The surface this antibody fragment covered on DivK, a bacterial polar-differentiation response regulator, centred on an exposed helix and took in the loops and helix ends beside it. It mixed hydrophobic side chains with charged ones. All structures and changes in binding described here were computed, and none was measured at the bench.

The target sequence was: MAKILIVEDTPANMRLLIVILEKAGHRLLLAPVASEGILIAQQEQPDLILMDVQLPGMNGLEATRLLKADPVTQGIPVIAITAFAMSGDKEYFINAGCDGYLAKPIRYKELLAAVENALKK

The starting heavy and light variable domains were: VH: QVQLQQSGTELKKPGASVKISCKATGYDFAKYLLEWIKQRPGHGLEWIGEILPILDYINYNENFKGKATFTANTSSNTVYMQLSSLTSEDSAVYYCARLNEDDGIRYWGQGTLVTVSA VL: DIVMTQSQKFMSTSVGDRVSVTCKASQNVYNFLAWYQEKPGQSPKTLIYSASKRASGVPDRFTGSASGTDFTLTITNVQSEDLAEYFCQQEYSTPYTFGGGTKLEIK

The predicted pose of the binder on its target:
């Protein structure tokens, strides 16, 4: 059981992530907005963050950079979730400090494997 | 193209049960959330609950626990909703709907009219 | 349960007009709100999701906006085919409740 923060502005994606991760026994924190996600990460110290890259306002990579620059949250692994399957774009995720990435549409086995891997330190 | 085809009109007496089917085509239904919605004339829409067949996940609106039961047959791409102990308040059009994670759009079935009368 | 209120049950307008259908949530639902159109004899169709994003194939004359817990569907240059009932739905917390609907008549 891990405490997982989900930052996602799309209700359908949020709901799917909730269903999969709760079924797997994880406790969830929800943030529809990146700035709220950063605050929750600071306050609640989740074991893992799932960060949607495509967020209105502050995008998820920008939010990840802020989390990784802050000593309070820099140790929390971040998995990026992206609608774009992009050859050559892995460098943007690495440069932002992401510890993994998943492409939409989310496949439950891939999500669970990525979460399990990120929780192994 | 996603399509949801529901079973036809049902005429029932109070106290009976009814089983409504929702057959999916154009996608692997087991991997997507499917919902049921009730529409009574003049009373708007009520969310009944959701099912995700690949995970054996079901979540009911509290107001429909004991009234509605969801099942799925993965070999036929079909979800069922059974309504038990029918009363006149169960007379409604019932929709199945699928929420598409990629764009947040619901694809609705054509609706199934259930009429309960003595 | 989160209550969604559409205070206008019935509205009448003319082709070419601008109309606004409103929906109020009883608590914060962020942008987790959808608008649906139900034409006579047809099942509901998604117009707007995430409060302001148009569904594929929906004309630009339909726009969604939000201010706190107040949500608005605006239809500009109303067309005769816009005769329908319009519902909001919150998608933040189960049960995903709907507004009572607003019937739009076109003269």
């Amino acid at each position: 059981m891990a405490k997982i923060l989900i930052v996602e502005d799309t209700p359908a994606n949020m709901r799917l992530l909730i269903v999969i991760l709760e079924k797997a026994g994880h406790r969830l924190l929800l943030a529809p907005v990146a700035s709220e996600g950063i605050l929750i990460a600071q306050q609640e110290q989740p074991d893992l963050i799932l960060m949607d890259v495509q967020l209105p306002g502050m995008n998820g990579l920008e939010a990840t950079r802020l989390l990784k620059a802050d000593p309070v949250t820099q140790g929390i692994p971040v998995i990026a979730i992206t609608a774009f399957a992009m050859s050559g774009d892995k460098e943007y995720f690495i440069n932002a400090g992401c510890d993994g990435y998943l492409a939409k549409p989310i496949r439950y086995k891939e999500l669970l494997a990525a979460v399990e891997n990120a929780l192994k330190k | 193209q996603v399509q949801l085809q529901q079973s036809g009109t049902e005429l029932k007496k109070p106290g009976a049960s009814v089983k409504i089917s929702c057959k999916a085509t154009g996608y692997d239904f087991a991997k997507y959330l499917l919902e049921w919605i009730k529409q009574r004339p003049g009373h708007g829409l009520e969310w009944i609950g959701e099912i995700l067949p690949i995970l054996d996940y079901i979540n009911y609106n509290e107001n429909f626990k004991g009234k509605a039961t969801f099942t799925a047959n993965t070999s036929s791409n079909t979800v069922y909703m059974q309504l038990s102990s029918l009363t006149s308040e169960d007379s409604a059009v019932y929709y199945c709907a699928r929420l598409n994670e990629d764009d947040g759009i619901r694809y609705w079935g054509q609706g199934t009219l259930v009429t309960v009368s003595a | 349960d989160i209550v969604m209120t559409q205070s206008q049950k019935f509205m009448s307008t003319s082709v070419g007009d601008r109309v606004s259908v409103t929906c109020k949530a009883s608590q914060n639902v962020y942008n987790f709100l959808a608008w649906y159109q139900e034409k006579p004899g047809q099942s509901p169709k998604t117009l707007i999701y995430s409060a302001s994003k148009r569904a594929s194939g929906v004309p630009d004359r339909f726009t969604g906006s939000a201010s706190g817990t107040d949500f608005t569907l605006t239809i500009t240059n109303v067309q005769s085919e816009d005769l329908a009932e319009y519902f909001c739905q919150q998608e933040y917390s189960t049960p995903y409740t709907f507004g009572g609907g607003t019937k739009l008549e076109i003269k």

Numbering runs sequentially along each chain and follows no antibody scheme. Binder residues are marked heavy or light, and all others belong to the target.

The first variant changed heavy leucine 33 to aspartate and heavy leucine 55 to tyrosine. Heavy Leu33 had rested against Arg15 and Val19, while heavy Leu55 touched Ile20 and Tyr108 and made a backbone hydrogen bond to Lys23. After these mutations, the binder was predicted to hold the target far more loosely than the starting design, our first incumbent. No reliable pose emerged. Burying a charge beside Val19 may have been costly, or the tyrosine may have been too bulky.

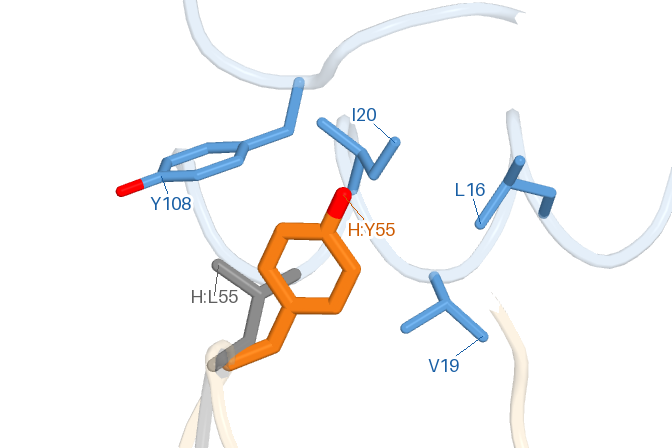
Heavy leucine 55 to tyrosine is laid onto the earlier pose near Leu16, Val19, Ile20 and Tyr108, with the old side chain gray, the new one orange and the target's residues blue. Dashes in these pictures mark polar contacts in a single prediction; the text follows the consensus of the predictions, so the two can differ.

Next came heavy tyrosine 57 to aspartate with heavy asparagine 100 to aspartate. The tyrosine had leaned on Val19, and the asparagine only grazed Ala12. The predicted effect was a much looser hold. The complex could not be placed with confidence, but trading a ring for a carboxylate plausibly left Val19 without a suitable partner.

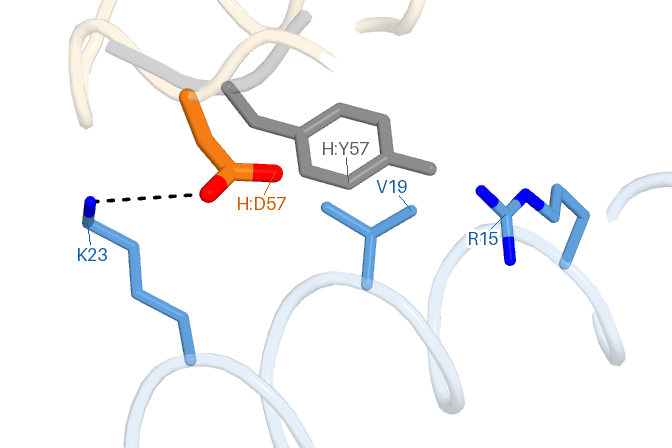
Heavy tyrosine 57 to aspartate is shown with Arg15, Val19 and Lys23.

Heavy isoleucine 54 to phenylalanine altered a residue that sat against Tyr108. For this variant, we expected binding far weaker than the incumbent's. There was no dependable pose to inspect. Since both side chains are hydrophobic, size or shape was the likelier problem.

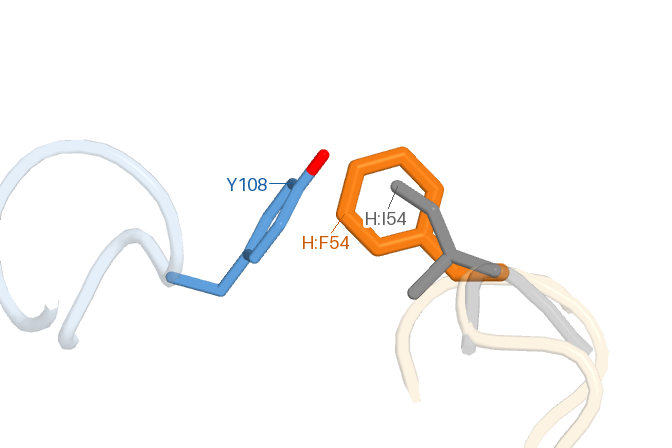
Heavy isoleucine 54 to phenylalanine is shown beside Tyr108.

Another variant combined heavy isoleucine 54 to alanine with heavy leucine 55 to tyrosine. Both original residues had touched Tyr108, the leucine also reaching Ile20 and Lys23. Its modelled binding fell far short of the incumbent's, and its pose was uncertain. Alanine may have left a gap, although the tyrosine, shared with the first variant, could equally have been responsible.

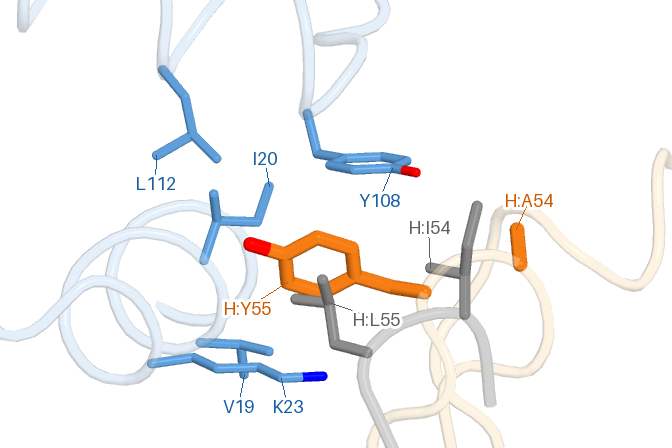
Heavy isoleucine 54 to alanine and leucine 55 to tyrosine appear with Val19, Ile20, Lys23 and Tyr108.

Then came heavy leucine 33 to isoleucine and heavy leucine 55 to isoleucine, the former facing Arg15 and Val19, the latter Ile20, Lys23 and Tyr108. With these mutations, the binder was predicted to grip far more tightly, and this variant became the incumbent. Heavy Ile33 added Leu16 to its contacts, and heavy Ile55 nestled among Val19, Ile20, Lys23 and Tyr108. Heavy Asp56 gained a backbone hydrogen bond to Lys23, and heavy Tyr57 a hydrogen bond to Glu22. Branching closer to the backbone may have fitted the helix better while keeping the hydrophobic character, though neither mutation was tested alone.

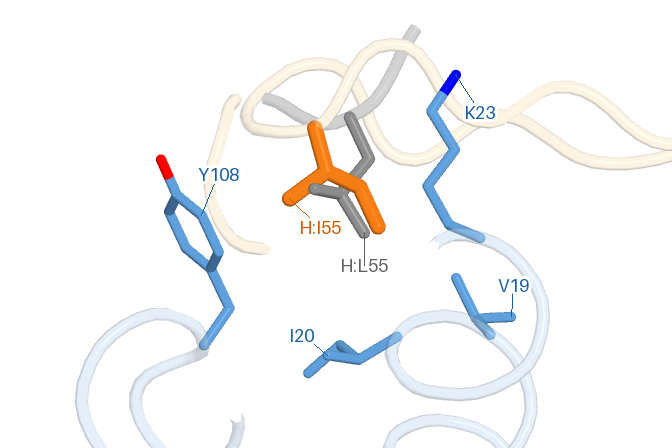
Heavy leucine 55 to isoleucine is shown among Val19, Ile20, Lys23 and Tyr108.

On that background, heavy leucine 52 to aspartate was paired with heavy asparagine 100 to leucine. The old leucine had contacted Val19, while the asparagine scarcely reached Ala12. The computed result was a far looser hold, with no trustworthy pose. A charge beside hydrophobic Val19 was again a reasonable suspect.

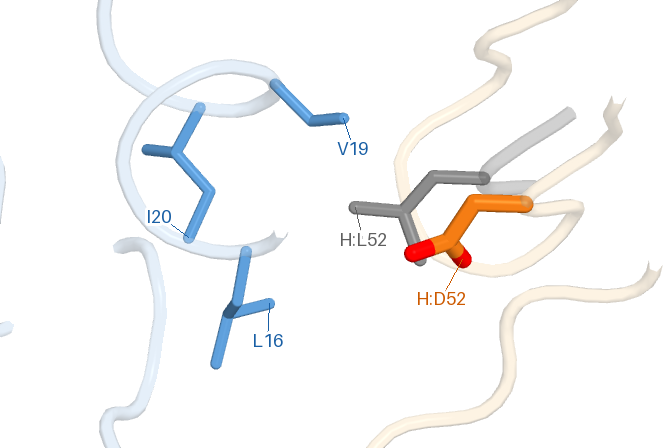
Heavy leucine 52 to aspartate is shown with Leu16, Val19 and Ile20.

Light phenylalanine 32 to methionine replaced a ring that lay against Asp9, Thr10, Pro11, Met14 and Pro32. Here we expected much weaker binding than the incumbent's. Methionine kept the last three contacts but lost Asp9 and Thr10, and heavy Tyr57 lost its bond to Glu22. A broad, rigid ring probably covered this patch better than a slender, flexible chain could.

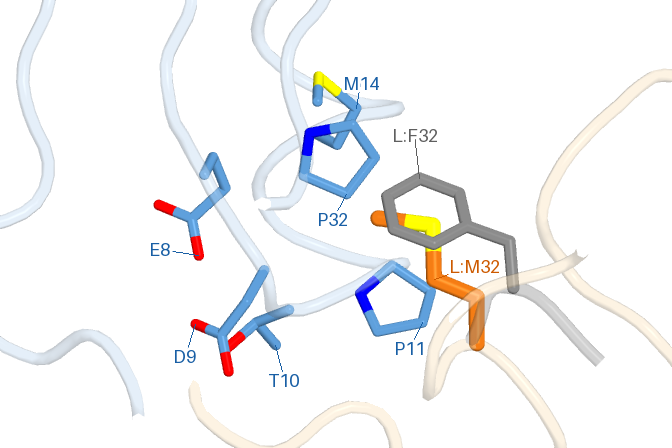
Light phenylalanine 32 to methionine is shown with Asp9, Thr10, Pro11, Met14 and Pro32.

Light tyrosine 30 to asparagine came with light phenylalanine 32 to leucine. The tyrosine had touched Pro32 and hydrogen-bonded to Glu36, next to the phenylalanine's patch around Pro11. In the prediction, this variant greatly underperformed the incumbent. Its pose was unresolved, but removing two rings likely cost much of the packing around the prolines.

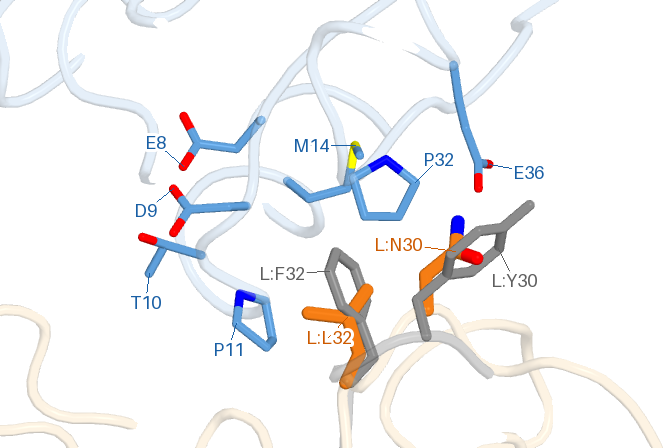
Light tyrosine 30 to asparagine and phenylalanine 32 to leucine are laid onto the earlier pose near Pro11, Met14, Pro32 and Glu36.

The next variant took heavy leucine 52 to isoleucine and heavy leucine 99 to phenylalanine. The first leucine had met Val19, and the second Ala12 and Arg15. Afterwards, the binder was predicted to hold on far more loosely than the incumbent. Without a credible pose the cause remained open, though a large ring might have crowded the helix at Ala12.

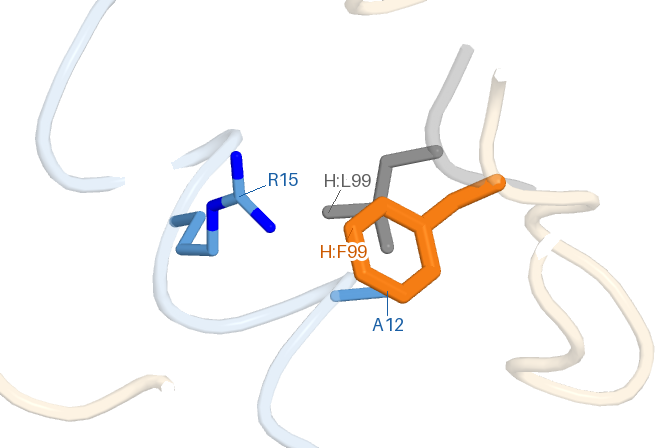
Heavy leucine 99 to phenylalanine is shown with Ala12 and Arg15.

Heavy lysine 31 to glutamate was tried with light glutamate 91 to leucine. The lysine had made no consistent contact, and the glutamate had rested on Pro11. The predicted effect was a tighter hold, and both mutations were carried forward. Heavy Glu31 formed a salt bridge with Arg107 and a hydrogen bond to the backbone of Tyr108. Heavy Asp28 also paired with Arg107, while heavy Tyr32 reached Leu16 and bonded to the backbone of Ile106. In exchange, heavy Ile55 left Ile20, and the bonds gained earlier to Lys23 and Glu22 disappeared. Light Leu91 stayed on Pro11. Reversing the charge probably suited the arginine, and leucine may have suited the nonpolar proline, but their contributions could not be separated.

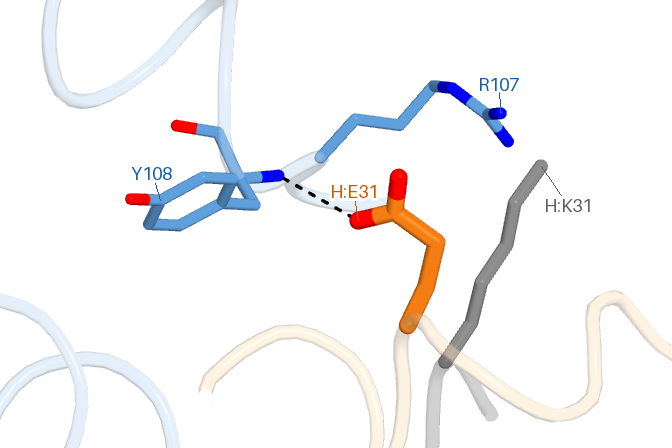
Heavy lysine 31 to glutamate is shown with Arg107 and Tyr108.

Heavy isoleucine 54 to glycine then accompanied heavy aspartate 103 to asparagine. The isoleucine had touched Tyr108, whereas the aspartate had no regular partner on the target. We expected this variant to bind far more weakly than the new incumbent. Heavy Gly54 made a backbone hydrogen bond to Tyr108, and several neighbours gained packing, but heavy Tyr32 lost Leu16 and its bond to Ile106, and heavy Leu52 also lost Leu16. Removing the side chain may have loosened the loop and shifted the surrounding fit.

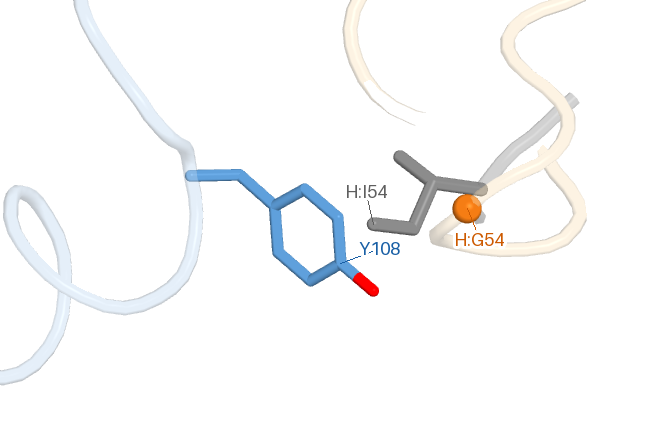
Heavy isoleucine 54 to glycine is shown beside Tyr108.

Light tyrosine 30 to histidine and light phenylalanine 32 to valine followed. The tyrosine had engaged Pro32 and Glu36, and the phenylalanine Asp9, Pro11, Met14 and Pro32. Computed binding lagged far behind the incumbent's. Light His30 retained only Pro32, and light Val32 only Pro11, suggesting that the smaller side chains could not span this surface.

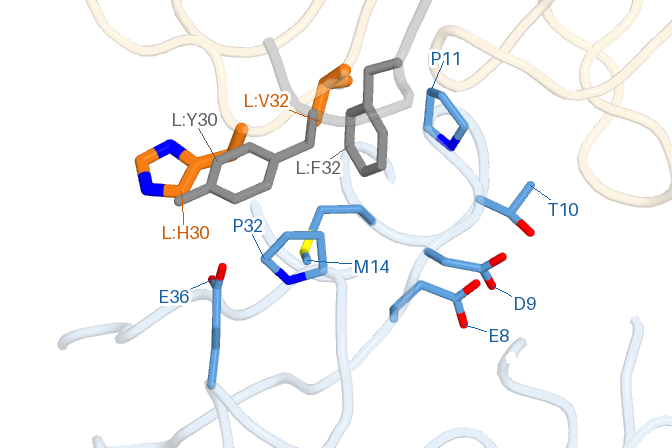
Light tyrosine 30 to histidine and phenylalanine 32 to valine appear with Asp9, Pro11, Met14, Pro32 and Glu36.

Light tyrosine 92 to tryptophan changed a residue with no lasting target contact. After this mutation, the binder was predicted to hold on more tightly, and the variant became the incumbent. Light Trp92 lay against Leu30 and Pro32, although light Tyr30 gave up its packing with Glu36. The larger indole apparently reached hydrophobic surface that tyrosine had missed.

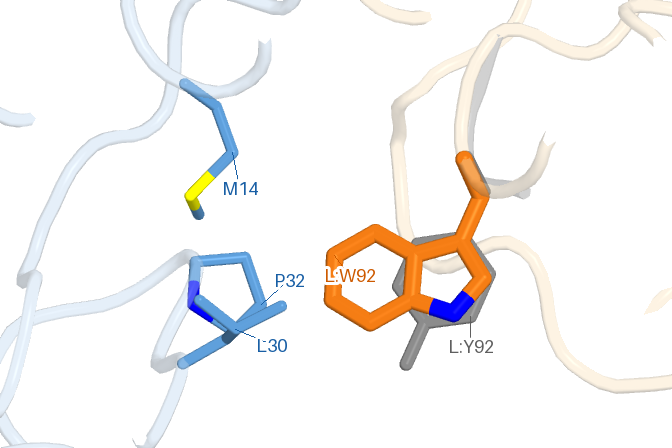
Light tyrosine 92 to tryptophan is shown with Met14, Leu30 and Pro32.

Heavy isoleucine 54 to glycine was also combined with heavy glutamate 101 to glutamine. The isoleucine had packed against Tyr108, while the glutamate touched Pro105 and made a backbone hydrogen bond to Asn13. The modelled effect was a looser hold. Heavy Gly54 again bonded to Tyr108, and heavy Gln101 contacted Leu16, Pro105 and Ile106, bonding to the backbone of Ile106. Heavy Glu31 and heavy Ile33 gained packing, but heavy Tyr32 lost Leu16, Pro105 and its own bond to Ile106. Both glycine variants thus disturbed heavy Tyr32, which hinted that the glycine was the cause.

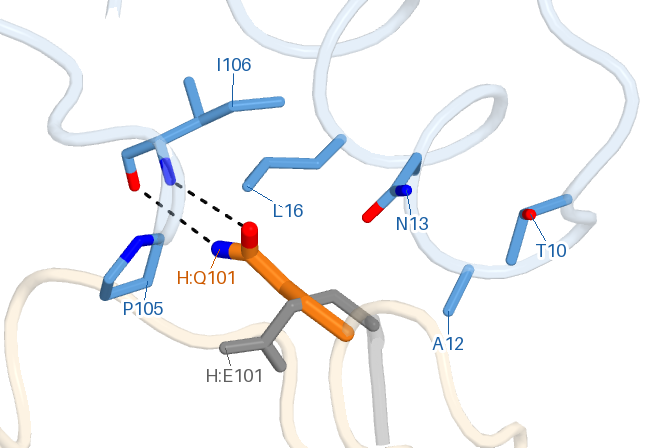
Heavy glutamate 101 to glutamine is shown with Asn13, Leu16, Pro105 and Ile106.

The best design overall therefore carried heavy Glu31, Ile33 and Ile55 together with light Leu91 and Trp92. It had a confidently modelled interface and was predicted to bind far more strongly than the starting design.

Its sequence was: VH: QVQLQQSGTELKKPGASVKISCKATGYDFAEYILEWIKQRPGHGLEWIGEILPIIDYINYNENFKGKATFTANTSSNTVYMQLSSLTSEDSAVYYCARLNEDDGIRYWGQGTLVTVSA VL: DIVMTQSQKFMSTSVGDRVSVTCKASQNVYNFLAWYQEKPGQSPKTLIYSASKRASGVPDRFTGSASGTDFTLTITNVQSEDLAEYFCQQLWSTPYTFGGGTKLEIK

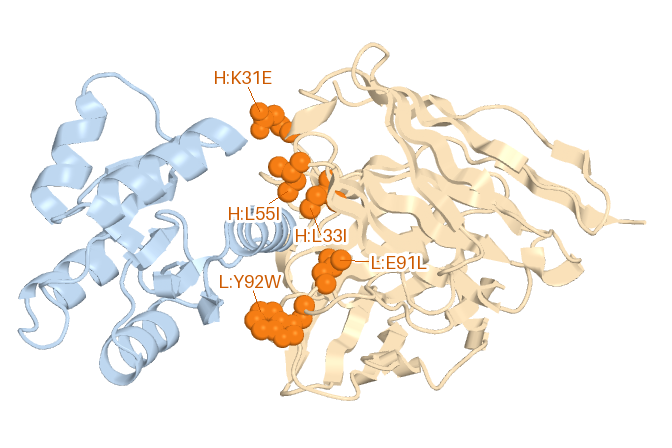
The whole final complex is shown with the target pale blue, the binder pale orange and the side chains that differ from the start as orange spheres.

So what did this target want from a binder? Along the helix and beside Tyr108, the predictions favored aliphatic side chains: isoleucine at heavy 33, 54 and 55, with leucine retained at heavy 52 and 99. Around them, they favored complementary charges, with heavy Asp28 and Glu31 facing Arg107, heavy Glu50 facing Arg15, and light Lys53 facing Asp9. Heavy Tyr32 and Tyr57 supplied both packing and hydrogen bonds. Over Pro11, Leu30 and Pro32, the preference was for large aromatics at light 30, 32 and 92, alongside leucine at light 91.

The clearest things to avoid, each tested alone, were phenylalanine at heavy 54 and methionine in place of the ring at light 32. Less certainly, because the mutations came in pairs, the predictions also disfavored aspartate near Val19, tyrosine at heavy 55, and shrinking heavy 54 or the light-chain aromatics at 30 and 32.